# Antibody Fv replacements against a GP-PDE domain

The target is a GP-PDE domain-containing protein from Actinomycetota, and this sequence may be only one domain of it: MSGAFDALQVPERIASRRLVEAAHRGGKQVHVWTVNDPAAMRRLLDLGVDGIVSDRPDLLNEVVLGS

The binder is an antibody Fv that starts as: VH: QVQLQESGPGLVKPSETLSLTCTVSGGSIDVDLVFWGWIRQPPGKGLEWIGSILFVGLALYNPSLKSRVTISVDTSKNQFSLKMNSMTAADTAVYYCARNREDYDDDSGKFRNRGFDYWGQGTLVTVSS VL: QSALTQPPSVSGAPGQRVAISCTGSSANIGAGYDVHWYQQLPRTAPKLLIYGDNPGPSGVPDRFSGSQSGTSASLVITGLQPEDEADYFCQSSYGKGINRVFGTGTKVTVL

The target site spans strand residues L8 to P11 and W33, helical residues R13, I14, R18, L19, A22 and A23, and loop residues including K28. Numbering runs sequentially along each chain, without an antibody numbering scheme.

All structures and binding effects here are computed, and none is measured. Each candidate is built from and compared with the reference, the best design up to that point.

## Heavy D32→E, heavy V56→A, light G97→V

With heavy D32→E, heavy V56→A and light G97→V, the candidate scores far below the starting design. In the reference, heavy D32 rests against target L8, heavy V56 covers target L8, A22 and A23, and light G97 makes a backbone hydrogen bond to target R13. The candidate has no reliable placement on the target. Alanine may leave a gap and valine may strain the light loop, but the effects cannot be separated.

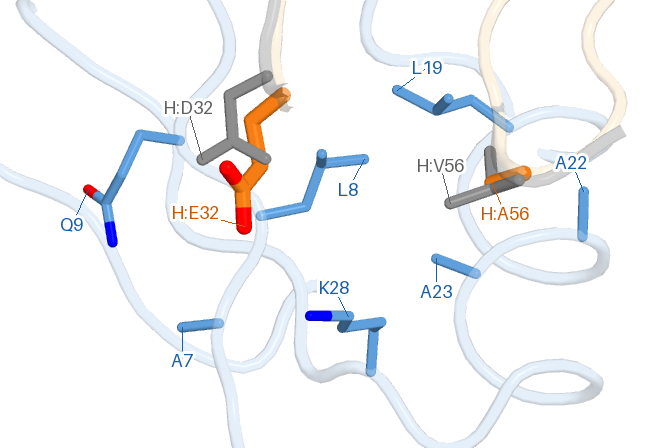
Heavy V56→A and D32→E are laid onto the reference pose near target L8, A22 and A23, with old side chains gray, new ones orange and target residues blue. These views use one predicted model apiece and draw its polar contacts as dashes; the text follows the consensus of the predictions, so the two can differ.

## Heavy D32→K, L58→Y, Y104→W

Heavy D32→K, L58→Y and Y104→W together raise computed binding, and this candidate becomes the reference. Heavy Y58 lies against target R18 and L19, as leucine did, and heavy W104 keeps the contact with target W33. Heavy K32 only grazes target L8.

Elsewhere, heavy V56 trades target L8 for K28, heavy F111 reaches target Q9, and light K96 gains a backbone hydrogen bond to target R13. The larger rings may cover their partners better, although no replacement can be credited individually.

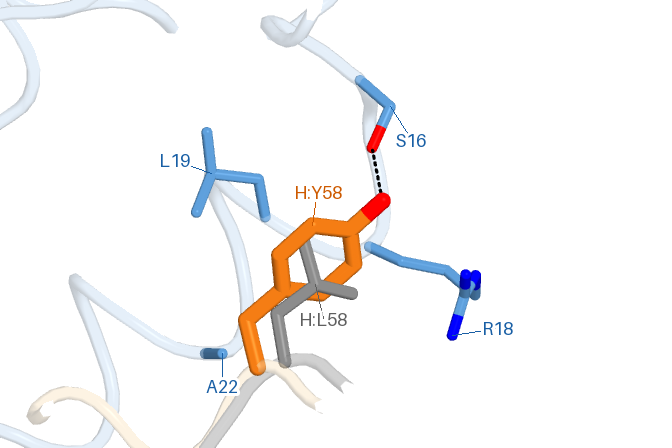
Heavy L58→Y is shown beside target R18 and L19.

## Heavy L33→A, Y58→R, F111→L

The combination of heavy L33→A, Y58→R and F111→L is expected to hurt badly. It alters the contact of heavy L33 with target V10, of heavy Y58 with target R18 and L19, and of heavy F111 with target Q9, V10, P11 and W33. No dependable complex emerges, perhaps because so much nonpolar surface goes at once.

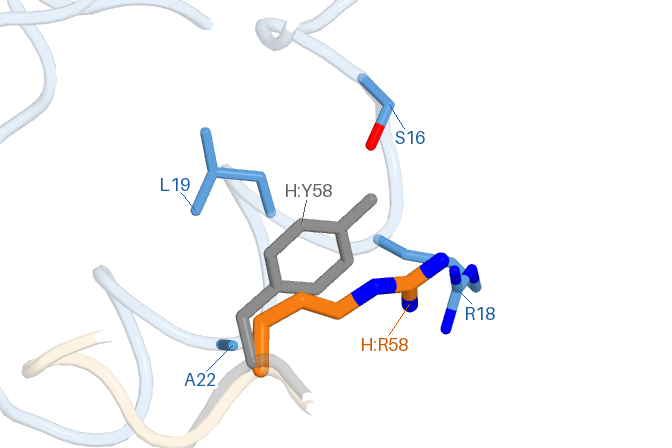
Heavy Y58→R is overlaid on the reference pose near target R18 and L19.

## Heavy F111→Y

Heavy F111→Y alone sends computed binding sharply down. The phenylalanine in CDR-H3 nestles among target Q9, V10, P11 and W33, whereas the tyrosine version cannot be placed with confidence. Only a hydroxyl is added, which suggests this largely nonpolar patch lacks either room or a hydrogen-bond partner for it.

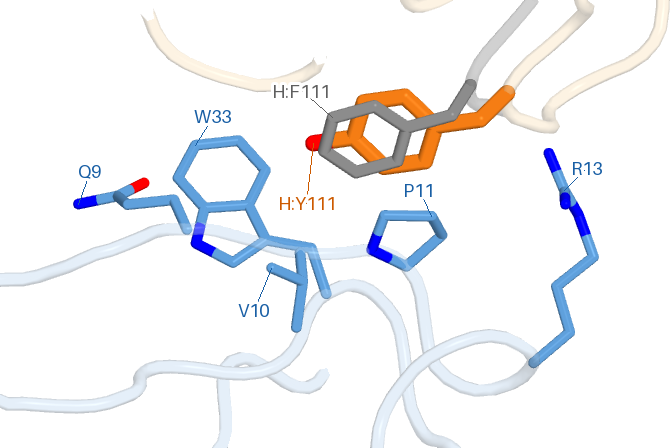
Heavy F111→Y is shown among target Q9, V10, P11 and W33.

## Heavy L33→Q, heavy L54→R, light I98→T

A candidate carrying heavy L33→Q, heavy L54→R and light I98→T scores well below the reference. Originally, heavy L33 meets target V10, heavy L54 brushes target L8 and L19, and light I98 leans on target I14. The new binding geometry is uncertain. Each replacement brings a polar group toward hydrophobic residues, a plausible shared cost.

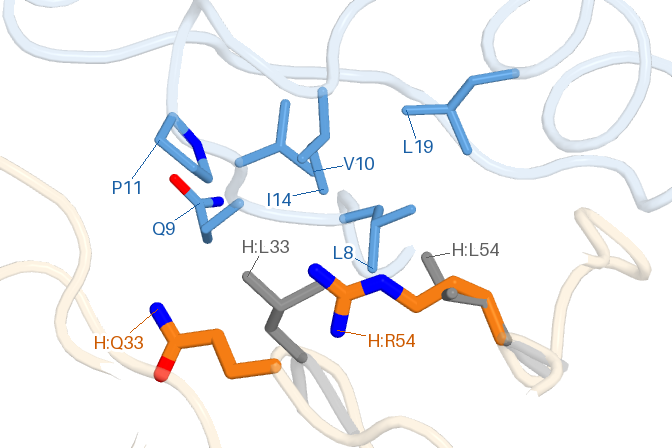
Heavy L54→R and L33→Q are superimposed on the reference pose near target L8, V10 and L19.

## Heavy F55→L, heavy Y58→R, light G97→S

Computed binding falls steeply with heavy F55→L, heavy Y58→R and light G97→S. The candidate removes the rings lying against target K28 (heavy F55) and target R18 and L19 (heavy Y58), and changes the glycine whose backbone bonds to target R13. Aromatic faces often suit long lysine and arginine side chains, but without a trustworthy pose the cause stays open.

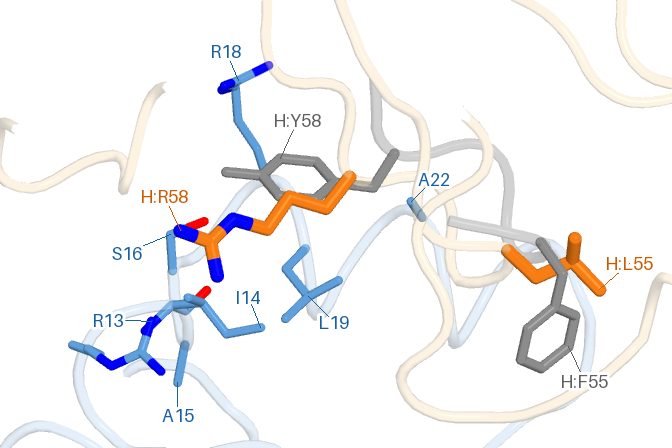
Heavy Y58→R and F55→L are laid onto the reference pose, with target R18, L19 and A22 drawn.

## Heavy L54→D, A59→L, E102→L

Together, heavy L54→D, A59→L and E102→L are expected to hurt severely. In the reference, heavy L54 sits at the edge of target L8 and L19, heavy A59 skims target R18, and heavy E102 forms a salt bridge with target R13. The candidate finds no convincing orientation. Leucine cannot keep that salt bridge, though the other replacements may also contribute.

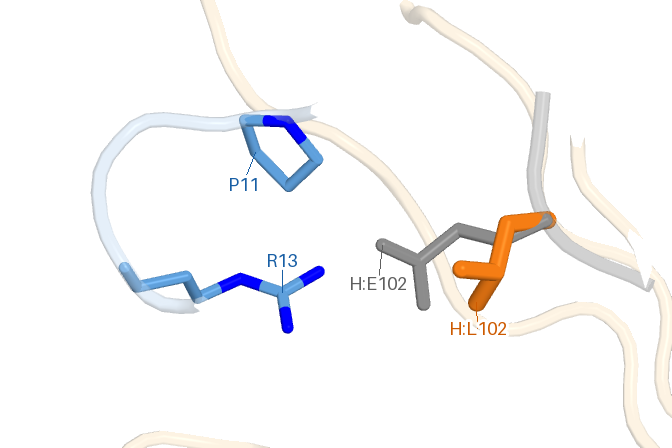
Heavy E102→L is overlaid on the reference pose beside target P11 and R13.

## Heavy L33→K

On its own, heavy L33→K scores far below the reference. Leucine in CDR-H1 makes a hydrophobic contact with target V10, and with lysine the complex is no longer reliably modelled. Burying a charge against this nonpolar strand is probably costly.

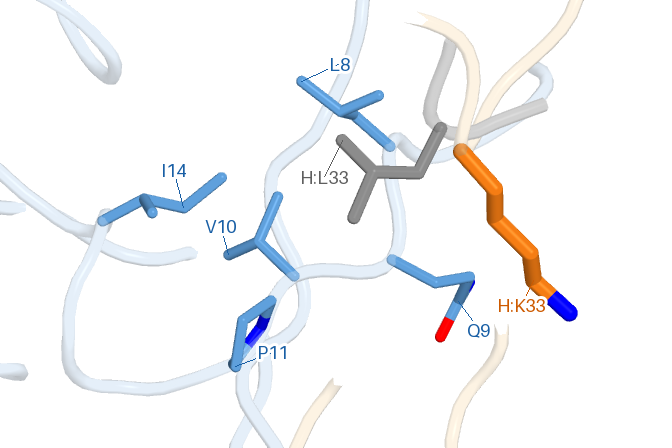
Heavy L33→K is placed on the reference pose near target V10, P11 and I14.

## Heavy K32→T

With heavy K32→T, computed binding goes down. Lysine grazes target L8, and threonine similarly grazes target L8 and Q9. Heavy V56 regains target L8, but heavy L33 loses target V10 and light K96 loses its backbone bond to target R13. The cost therefore seems indirect, perhaps a shift in how the Fv sits.

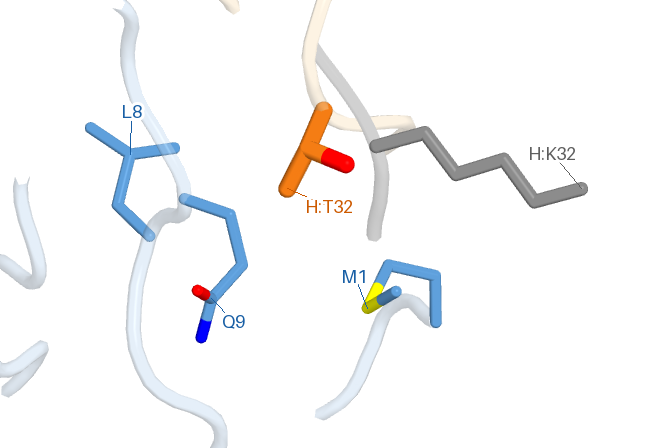
Heavy K32→T is shown next to target L8 and Q9.

## Heavy F35→W, F55→V, F111→L

Heavy F35→W, F55→V and F111→L put the candidate far below the reference. The first enlarges a ring just within reach of target I14. The others remove the rings against target K28 and the patch around target P11 and W33. The pose becomes unreliable, and either crowding or lost coverage could be responsible.

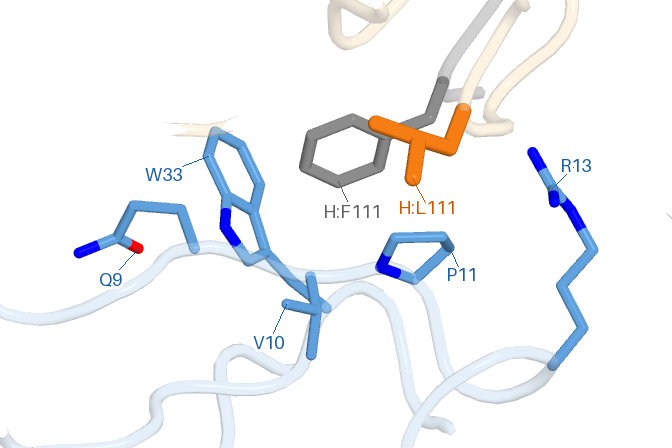
Heavy F111→L is superimposed on the reference pose among target V10, P11 and W33.

## Heavy L33→F

The single replacement heavy L33→F is expected to hurt a great deal. No credible arrangement succeeds leucine's contact with target V10. Phenylalanine is hydrophobic too, so alongside the lysine result this suggests that the position needs leucine's size and shape as well as its nonpolar character.

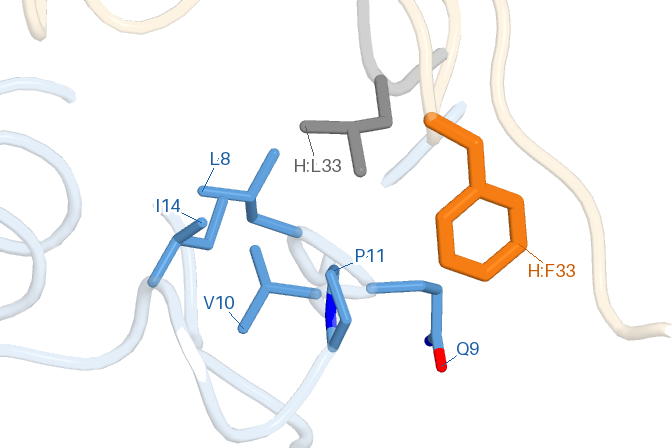
Heavy L33→F is shown near target V10, P11 and I14.

## Heavy Y58→R

Taken alone, heavy Y58→R drives computed binding far down. Tyrosine covers target R18 and L19, while arginine leaves the placement unresolved and may be repelled by target R18. This replacement could account for the drop in both earlier combinations containing it, so those say little about their other replacements.

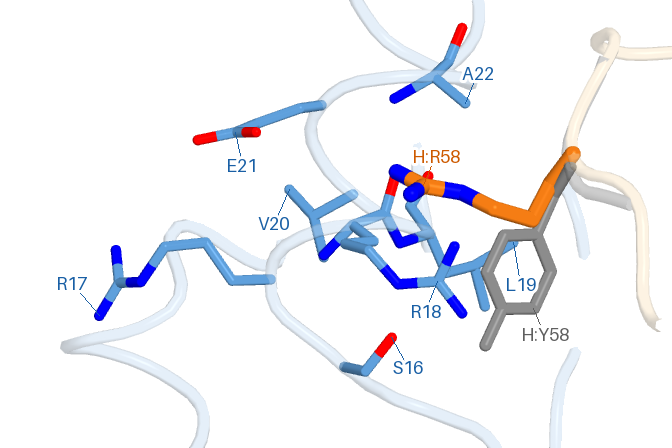
Heavy Y58→R is laid onto the reference pose near target R18, L19 and A22.

## Heavy A59→D

Heavy A59→D scores above the reference and takes its place. Where alanine only skims target R18, aspartate forms a salt bridge and a backbone hydrogen bond with it. The gain most likely comes from pairing opposite charges, right beside the ring of heavy Y58 in CDR-H2.

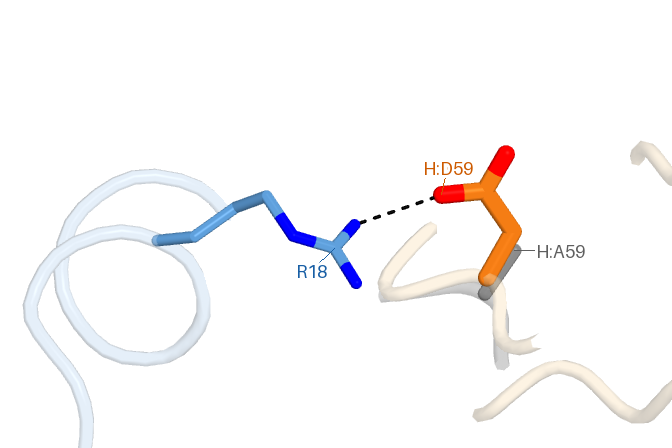
Heavy A59→D is shown with target R18.

## Heavy V56→I

Computed binding stays about level with heavy V56→I, so the reference keeps valine. Both side chains rest on target A22 and A23. This helix surface apparently accommodates the extra carbon without rewarding it.

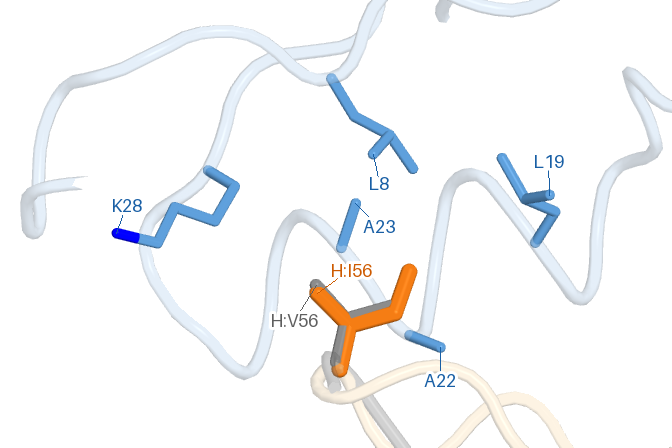
Heavy V56→I is shown near target L19, A22 and A23.

## Heavy F35→P

Introducing heavy F35→P is expected to hurt greatly, and it leaves the pose in doubt. Phenylalanine has only marginal contact with target I14, which hardly explains so large an effect. Proline restricts the backbone and removes its amide hydrogen, so it may distort CDR-H1.

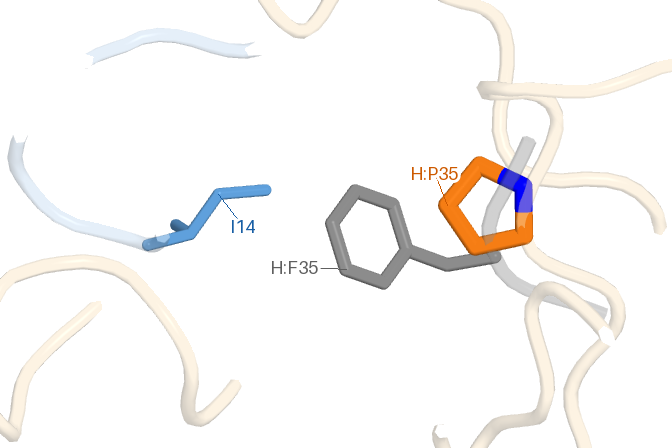
Heavy F35→P is overlaid on the reference pose beside target I14.

## Heavy Y58→L, heavy D59→A, light K96→R

With heavy Y58→L, heavy D59→A and light K96→R, the candidate scores far below the reference. The heavy replacements restore the starting residues, giving up the ring against target R18 and L19 and the salt bridge to target R18. The light replacement alters a residue whose backbone bonds to target R13. No firm pose results. The starting design has one with both heavy residues, so the light arginine or the combination may also matter.

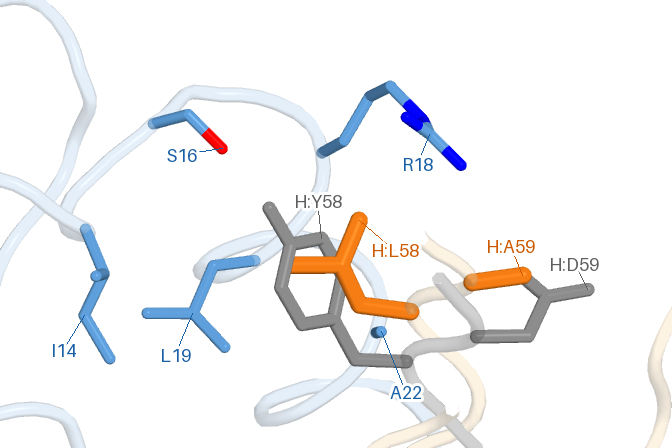
Heavy Y58→L and D59→A are shown near target R18 and L19.

## The resulting design

The best design carries heavy D32→K, L58→Y, A59→D and Y104→W. It scores far above the start, and its predicted interface is moderately confident.

Its sequence is: VH: QVQLQESGPGLVKPSETLSLTCTVSGGSIDVKLVFWGWIRQPPGKGLEWIGSILFVGYDLYNPSLKSRVTISVDTSKNQFSLKMNSMTAADTAVYYCARNREDWDDDSGKFRNRGFDYWGQGTLVTVSS VL: QSALTQPPSVSGAPGQRVAISCTGSSANIGAGYDVHWYQQLPRTAPKLLIYGDNPGPSGVPDRFSGSQSGTSASLVITGLQPEDEADYFCQSSYGKGINRVFGTGTKVTVL

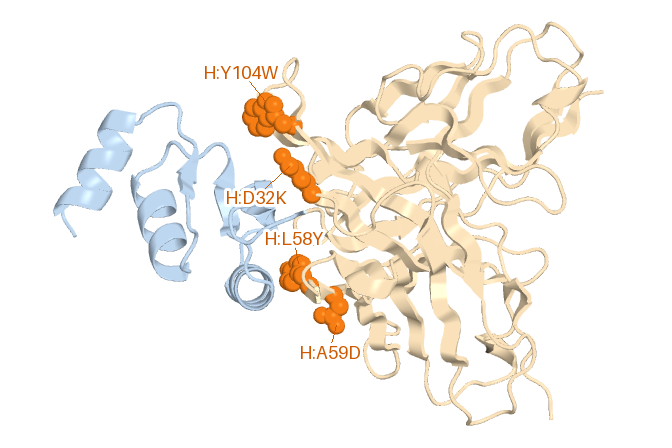
The final complex shows the target in pale blue, the binder in pale orange and side chains that differ from the start as orange spheres.

## What this target wants from a binder

The predictions favor closely fitted nonpolar side chains on the target's strands: leucine at heavy 33 against target V10 and I14, and phenylalanine at heavy 111 against target Q9, V10, P11 and W33. They also favor aspartate at heavy 59 paired with target R18, next to tyrosine at heavy 58. Valine and isoleucine serve about equally at heavy 56, and lysine is preferred to threonine at heavy 32.

Other modelled contacts are never tested singly: heavy E102 and the light K96 backbone with target R13, heavy W104 with target W33, heavy F55 with target K28, and light I98 with target I14. Keeping them is the cautious choice.

The clearest replacements to avoid, each with a large predicted cost on its own, are lysine or phenylalanine at heavy 33, proline at heavy 35, arginine at heavy 58 and tyrosine at heavy 111.